# Side-chain replacements in a nanobody against methylated-DNA--protein-cysteine methyltransferase

The target is methylated-DNA--protein-cysteine methyltransferase: MSIDLSAVSPFRRRVYEALLEVPKGKVTTYKELSRRIDCRSCQAVGQALKCNPFAPDVPCHRVVRASLDIGGFHGHVATDSKDVQRKIALLLEEGVVFVDDNTRVRVSSECLYHF

The starting nanobody, numbered sequentially rather than by an antibody scheme, is: QLQLQESGPGLVKPSETLSLTCTVSGGSVSDMDYYWGWIRQPPGKGLEWIGHIDYDRDTDYNPSLENRVTISVDTSKNQFSLKLSSVTAADTAVYYCARFEEEYGTLDHRGQGTLVTVSS

Predicted structure:
């Protein structure tokens, strides 16, 4: 599918282009993505991902918290929400490995992508 | 239960440094899921974000204030602090310490606030 980035702000374009570097089976974090584009605010990156009109082709599901906790998806953070369950399913389909943690859904650090 | 408590002088002279500390209980300033920071509300005006600091001590500041602001963290005391240098009457405000979530920047919790008056 062709992704037309001409309709989004220059900032969102930078976020989405950087995120397209992250392959299937890998994840990045909000902080690492913000660093990749020289942005001090990982929260601004998070807002751009929340509003991503190109999901899953621009793979915002591959962005997790710095702690490797699964985090939110489409603005919903509860693990039992439909959106977060969809994020987990997408990552599982892509071969991302989760660690067994009684209190959290966490991705294995071996799945971290380094820009 | 998370609680944030501001402390510091309520009166600061012009040109001096405003210095506040936030004591965190029921949580940890080292928590990777959160950023810790300061907002203020000048009399008759809306809330203004000052800045925040994370577990790696990376900071992000309001551009209008960044040359005068330092936010720091003391993990041994579970505290974080604000210093605002070269204050003027325009810096008179109620100051709040606050916790912000990592991915969207939502203000999750804030303290009760402390009035700081800049006056001769």
């Amino acid at each position: 599918m062709s992704i037309d980035l001409s309709a989004v702000s220059p900032f969102r374009r930078r976020v989405y282009e950087a995120l397209l570097e992250v392959p299937k089976g890998k994840v990045t974090t909000y902080k690492e993505l913000s660093r990749r584009i020289d942005c001090r605010s990982c929260q601004a990156v998070g807002q751009a991902l929340k509003c991503n009109p190109f999901a899953p082709d621009v793979p915002c599901h591959r962005v997790v918290r710095a702690s490797l906790d699964i985090g939110g998806f489409h603005g919903h953070v509860a693990t039992d929400s439909k959106d977060v369950q969809r994020k987990i399913a997408l990552l599982l389909e892509e071969g991302v490995v989760f660690v067994d943690d009684n209190t959290r859904v966490r991705v294995s650090s071996e799945c971290l992508y380094h820009f | 239960q998370l609680q944030l408590q501001e402390s510091g002088p309520g009166l600061v002279k012009p040109s001096e440094t405003l210095s506040l500390t936030c004591t965190v209980s029921g949580g940890s300033v080292s928590d990777m899921d959160y950023y810790w920071g300061w907002i203020r509300q000048p009399p008759g005006k809306g809330l203004e974000w000052i800045g925040h600091i994370d577990y790696d001590r990376d900071t992000d500041y309001n551009p209008s204030l960044e040359n005068r602001v330092t936010i720091s963290v003391d993990t041994s005391k579970n505290q974080f602090s604000l210093k605002l240098s070269s204050v003027t009457a325009a810096d008179t405000a109620v100051y709040y310490c606050a916790r912000f979530e990592e991915e969207y920047g939502t203000l999750d919790h804030r303290g009760q606030g402390t009035l700081v008056t800049v006056s001769s």

All structures and effects on binding described here are inferred by computation, not measured.

## E102R

Replacing binder E102 in CDR3 with arginine makes the design far less likely to bind, by the model. The glutamate lies against target R65 and hydrogen-bonds to the backbone of target A66, while its own backbone bonds to target Q43. The variant cannot be placed reliably, perhaps because a positive charge is repelled beside R65. The starting design remains the parent sequence.

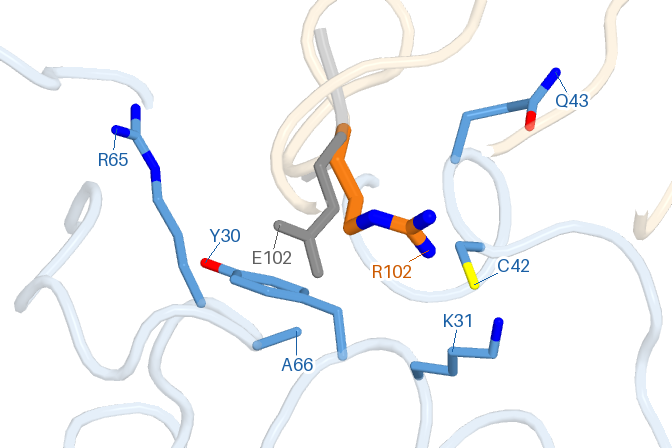
E102R with target Q43, R65 and A66, showing the old side chain in gray, the new one in orange and target residues in blue. In every panel, a dashed line is a polar contact in that particular model; some don't hold up in repeat predictions, and the text doesn't count them.

## D33Y and E103L

With these two replacements, the model judges binding less likely. In CDR1, binder D33 hydrogen-bonds to target S67 and forms a salt bridge with target R104; tyrosine instead rests against target R65 and bonds to D69. In CDR3, leucine keeps the packing of E103 on target Y30 and R65, but cannot make its salt bridge to R65 or its bond to the G72 backbone.

Elsewhere, binder E102 gains a salt bridge to R65, and binder Y104 loses its bond to the target G75 backbone. The polar losses may outweigh the gains, though neither replacement can be blamed alone. Both are dropped.

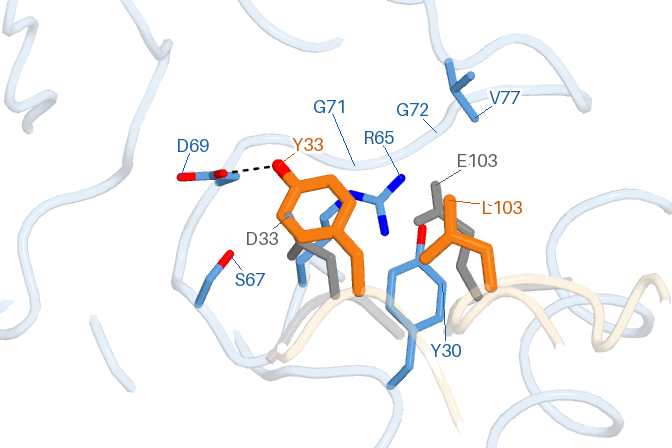
D33Y and E103L with target Y30, R65, S67, D69 and G72.

## M32L and E103V

This pair leaves the nanobody about as likely to bind, by the model. In CDR1, binder M32 touches target A66 and S67, whereas leucine reaches only S67. Valine gives up the polar contacts of E103 but sits among target Y30, R65, G71 and V77. Binder D33 also approaches the like charge of target D69, and binder E102 loses its bond to target Q43. The glutamate at 103 thus appears dispensable, but the parent sequence stands.

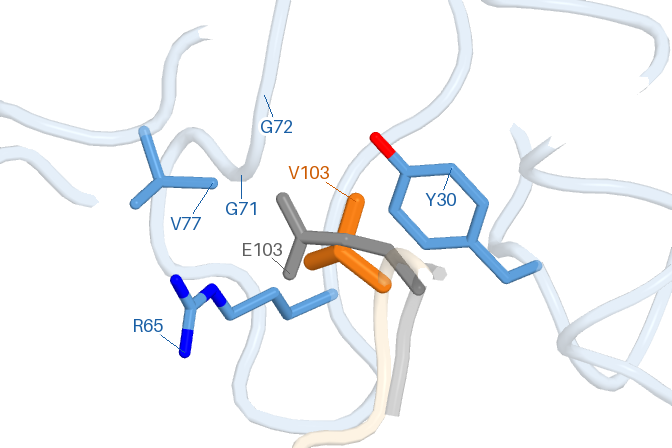
E103V with target Y30, R65, G71, G72 and V77.

## D60E

Lengthening binder D60 in CDR2 to glutamate lowers the modelled likelihood of binding. Aspartate rests against target R40, while glutamate instead touches and hydrogen-bonds to target S41. Binder Y104 gains contacts with target G72 and F73, and binder E103 stops packing against target R65. Since the charge is conserved, the extra reach may be the problem. The replacement is discarded.

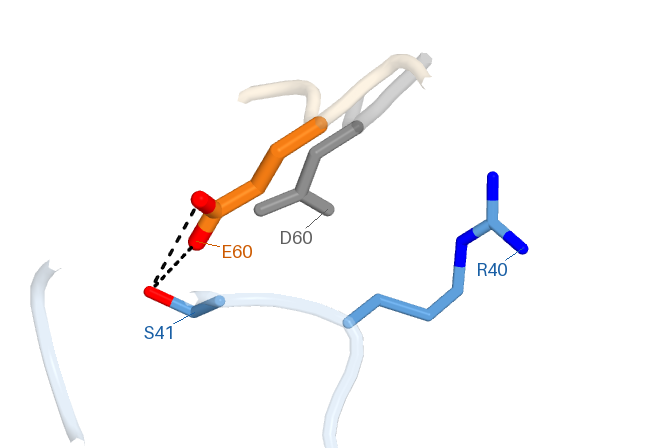
D60E with target R40 and S41.

## M32E and D60Q

The design carrying M32E and D60Q is less likely to bind, by the model, and is not kept. One replacement puts a charge where methionine meets target A66 and S67; the other removes a charge beside target R40. Either could be costly, but no dependable arrangement emerges to reveal the new contacts.

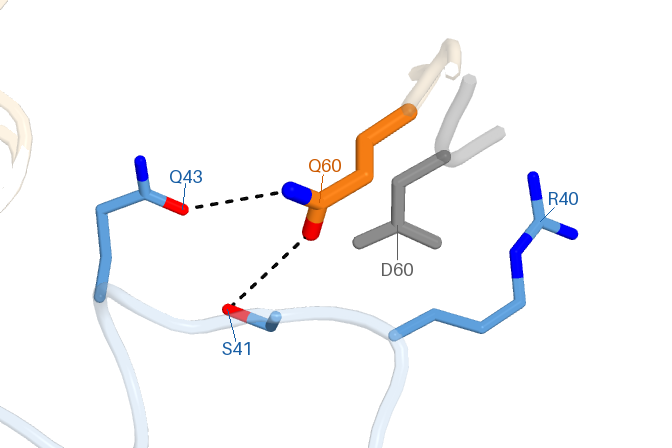
D60Q with target R40, S41 and Q43.

## D54W

Tryptophan in place of binder D54 in CDR2 makes predicted binding less likely. A salt bridge to K31, on a target helix, gives way to ring contacts with target K31 and C42. Binder D33 gains contacts along target residues 65 to 67, but binder Y35 and E102 lose theirs with target Q43, as does binder Y55 with target A66. Bulk seems a poor substitute for charge pairing here, and D54 stays.

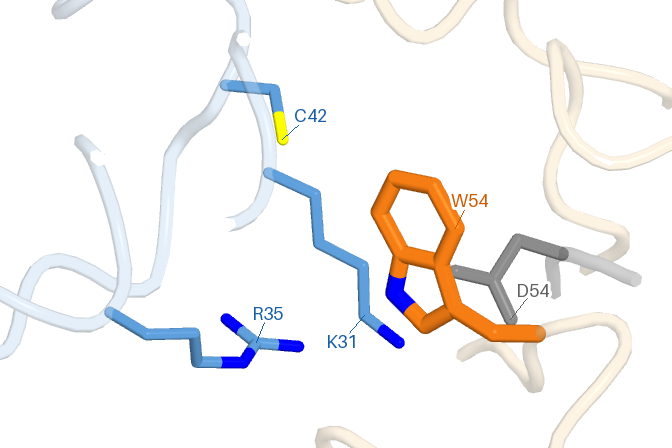
D54W with target K31, R35 and C42.

## Y104N

The model finds binding far less likely when binder Y104 in CDR3 becomes asparagine. Tyrosine spans target G46 and K50 in a helix and G75 and V77 in a loop, with hydrogen bonds to Q47 and the G75 backbone. The variant's position is uncertain, and a small amide probably cannot fill the space of the ring. The parent sequence is retained.

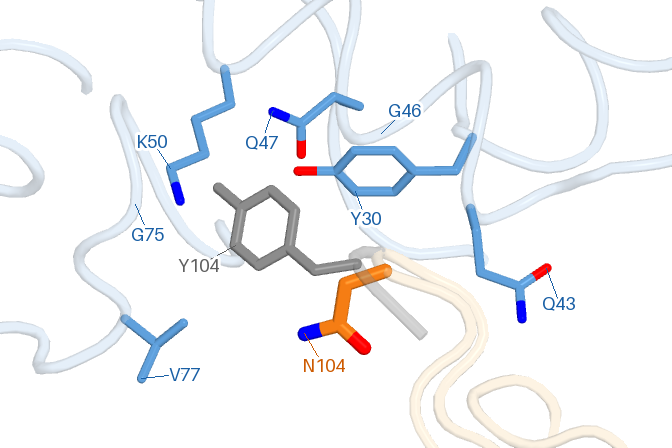
Y104N with target G46, Q47, K50, G75 and V77.

## M32L and T106D

Together, M32L and T106D make the nanobody more likely to bind, by the model. Leucine here preserves the contacts of methionine with target A66 and S67, and neither residue at CDR3 position 106 touches the target consistently. The contacts therefore do not explain the gain. Both replacements enter the parent sequence.

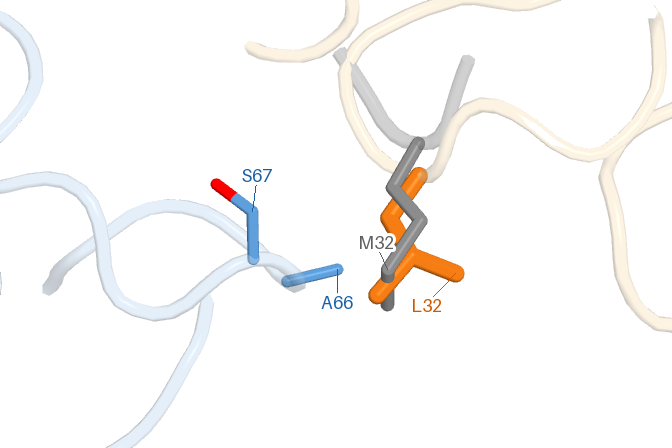
M32L with target A66 and S67.

## E101D

Shortening binder E101 in CDR3 to aspartate raises the modelled likelihood of binding. Glutamate only grazes target Q43, whereas aspartate forms a salt bridge with target R65. Binder D33 also closes on R65, adding packing, a salt bridge and a backbone hydrogen bond. The shorter acid plausibly helps both loops gather around this arginine, and it is carried forward.

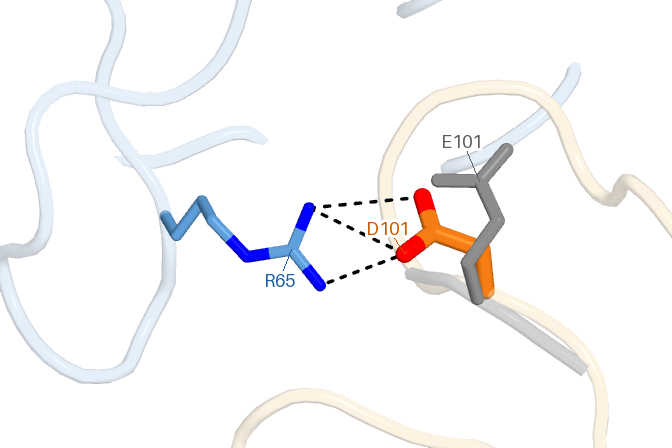
E101D with target R65.

## D60Y

With tyrosine at binder position 60, the design is far less likely to bind, by the model. The ring lies against target R40, as aspartate does, while binder E102 loses its backbone bond to target Q43. These modest changes hardly account for so large a fall, though the three variants tried here suggest a preference for a short acid. D60 remains.

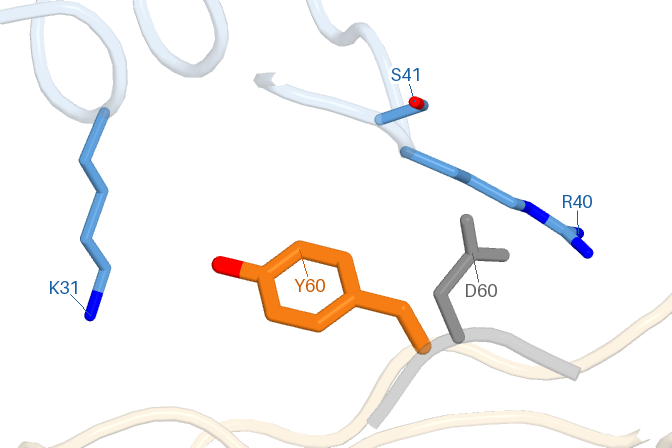
D60Y with target K31, R40 and S41.

## L32V and D101W

Predicted binding becomes much less likely in this step, so both replacements are set aside. Valine shortens the binder side chain facing target A66 and S67, and tryptophan removes the acid paired with target R65. Losing that salt bridge is a plausible cause, but the variant has no reliable placement and the two effects cannot be separated.

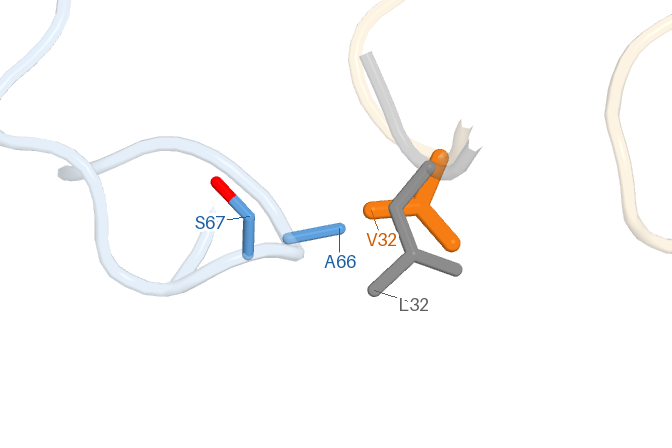
L32V with target A66 and S67.

## D56T and T59Q

These CDR2 replacements sharply reduce the modelled likelihood of binding. In the parent sequence, D56 forms salt bridges with target K31 and R35, while T59 only brushes target R40. The model settles on no clear complex for the variant. Neutralizing D56 is the more obvious suspect, although it is not tested alone, and neither replacement is kept.

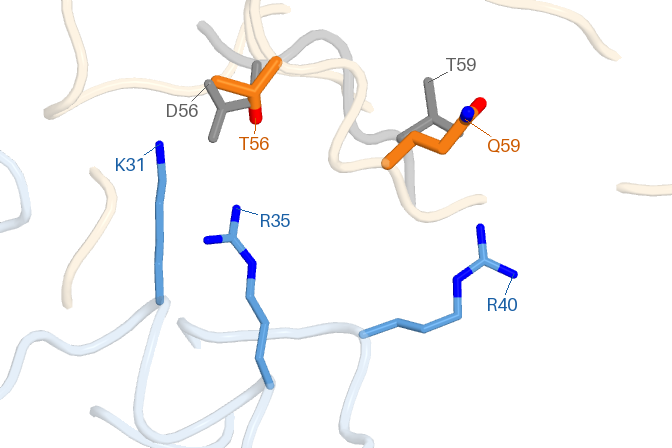
D56T and T59Q with target K31, R35 and R40.

## L32E and R57K

By the model, this pair leaves the nanobody far less likely to bind. Binder L32 contacts target A66 and S67, whereas R57 in CDR2 has no lasting partner on the target. The new contacts are unresolved, but lysine conserves the charge, and glutamate at 32 has now accompanied two declines, suggesting that an acid suits that site poorly. The parent sequence is unchanged.

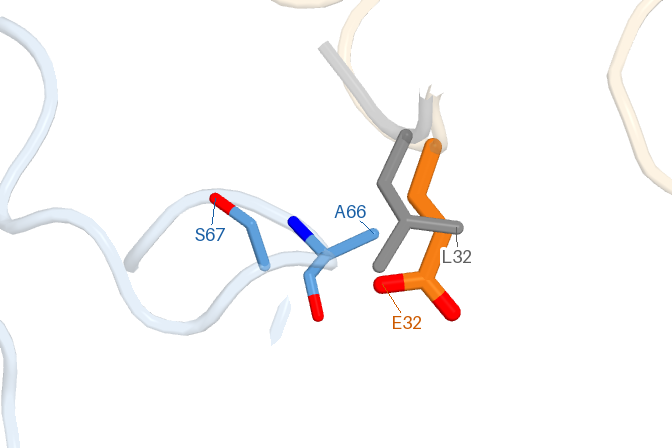
L32E with target A66 and S67.

## L32A and D106T

Combining L32A with a return to threonine at 106 makes binding much less likely in the model. Alanine may be too short to cover target A66 and S67 as leucine does. Binder D106 has no stable contact, although its charge could act at a distance. Without a trustworthy complex the cause stays open, and both replacements are rejected.

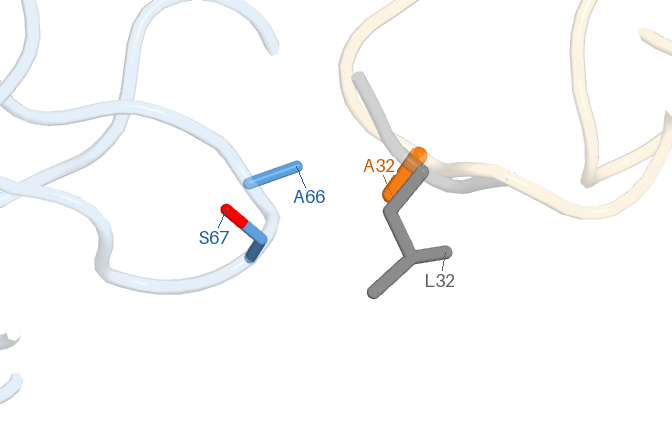
L32A with target A66 and S67.

## Y55S

Serine in place of binder Y55 in CDR2 gives a design far less likely to bind, by the model. Tyrosine leans on target A66, and without it the nanobody cannot be positioned with confidence. The ring probably supplies a packing surface that serine lacks, so Y55 is retained.

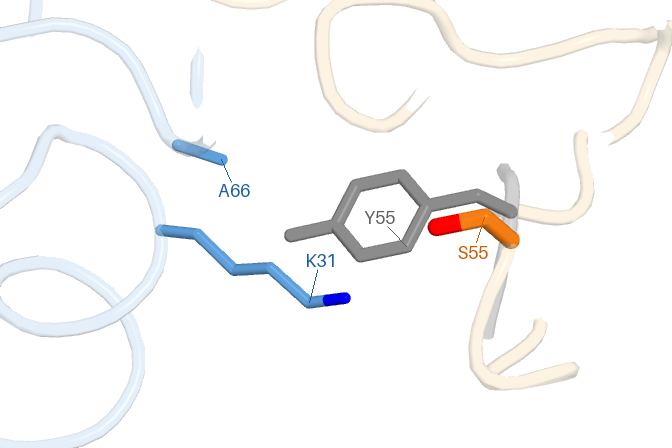
Y55S with target K31 and A66.

## D33W and E103A

The model rates the nanobody with D33W and E103A as more likely to bind. Tryptophan gives up the salt bridge of D33 to target R65, but keeps the packing and backbone bond there and the bond to target S67. It also touches and hydrogen-bonds to target D69. Alanine sheds the polar network of E103, retaining only contact with target Y30.

Binder D60, E102 and Y104 gain packing against target S41, Y30 and G72, respectively. Binder L32 and E102 stop packing against target A66, and E102 loses its bond to target Q43. A hydrogen-bond donor may suit D69 better than an acid does, yet tyrosine also bonds there in the less favorable D33Y and E103L pair. The gain can therefore be assigned only to the combination, which is kept.

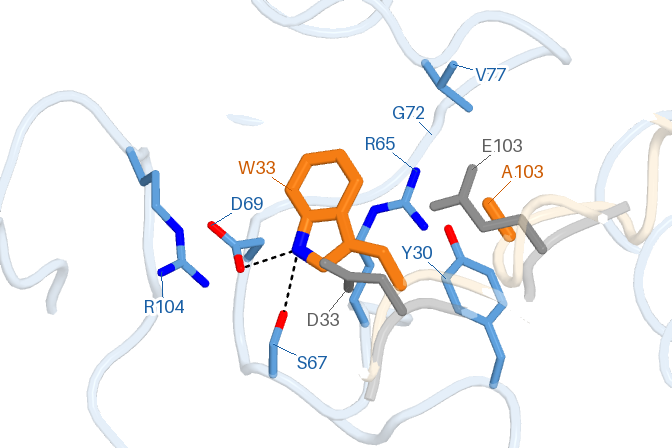
D33W and E103A with target Y30, R65, S67 and D69.

## M32L, D33W, E101D, E103A and T106D together

The best design carries these five replacements. By the model it is far more likely to bind than the start, although its interface is predicted with only moderate confidence.

Its sequence is: QLQLQESGPGLVKPSETLSLTCTVSGGSVSDLWYYWGWIRQPPGKGLEWIGHIDYDRDTDYNPSLENRVTISVDTSKNQFSLKLSSVTAADTAVYYCARFDEAYGDLDHRGQGTLVTVSS

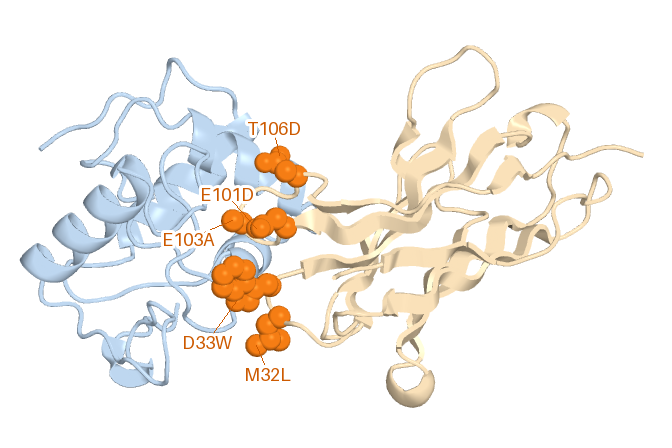
The final complex, with the target in pale blue, the binder in pale orange and side chains that differ from the start as orange spheres.

The predictions favor acidic binder residues facing the target's basic side chains. In CDR2, D54 pairs with target K31, D56 and D58 pair with both K31 and R35, and a short acid at 60 lies beside target R40. In CDR3, D101 and E102 engage target R65, and in the final complex D106 reaches target K50.

They also favor aromatic packing, with binder Y104 between the target's G46 helix and G75 loop and binder Y55 on target A66. Tryptophan at 33, against target R65 and D69, does well alongside alanine at 103. Leucine or methionine appears to suit binder position 32; smaller or acidic residues fare worse there, though they are tried only in pairs. The predictions argue against a positive charge at binder position 102, small polar residues at 55 or 104, a bulky ring at 54, and longer or aromatic side chains at 60.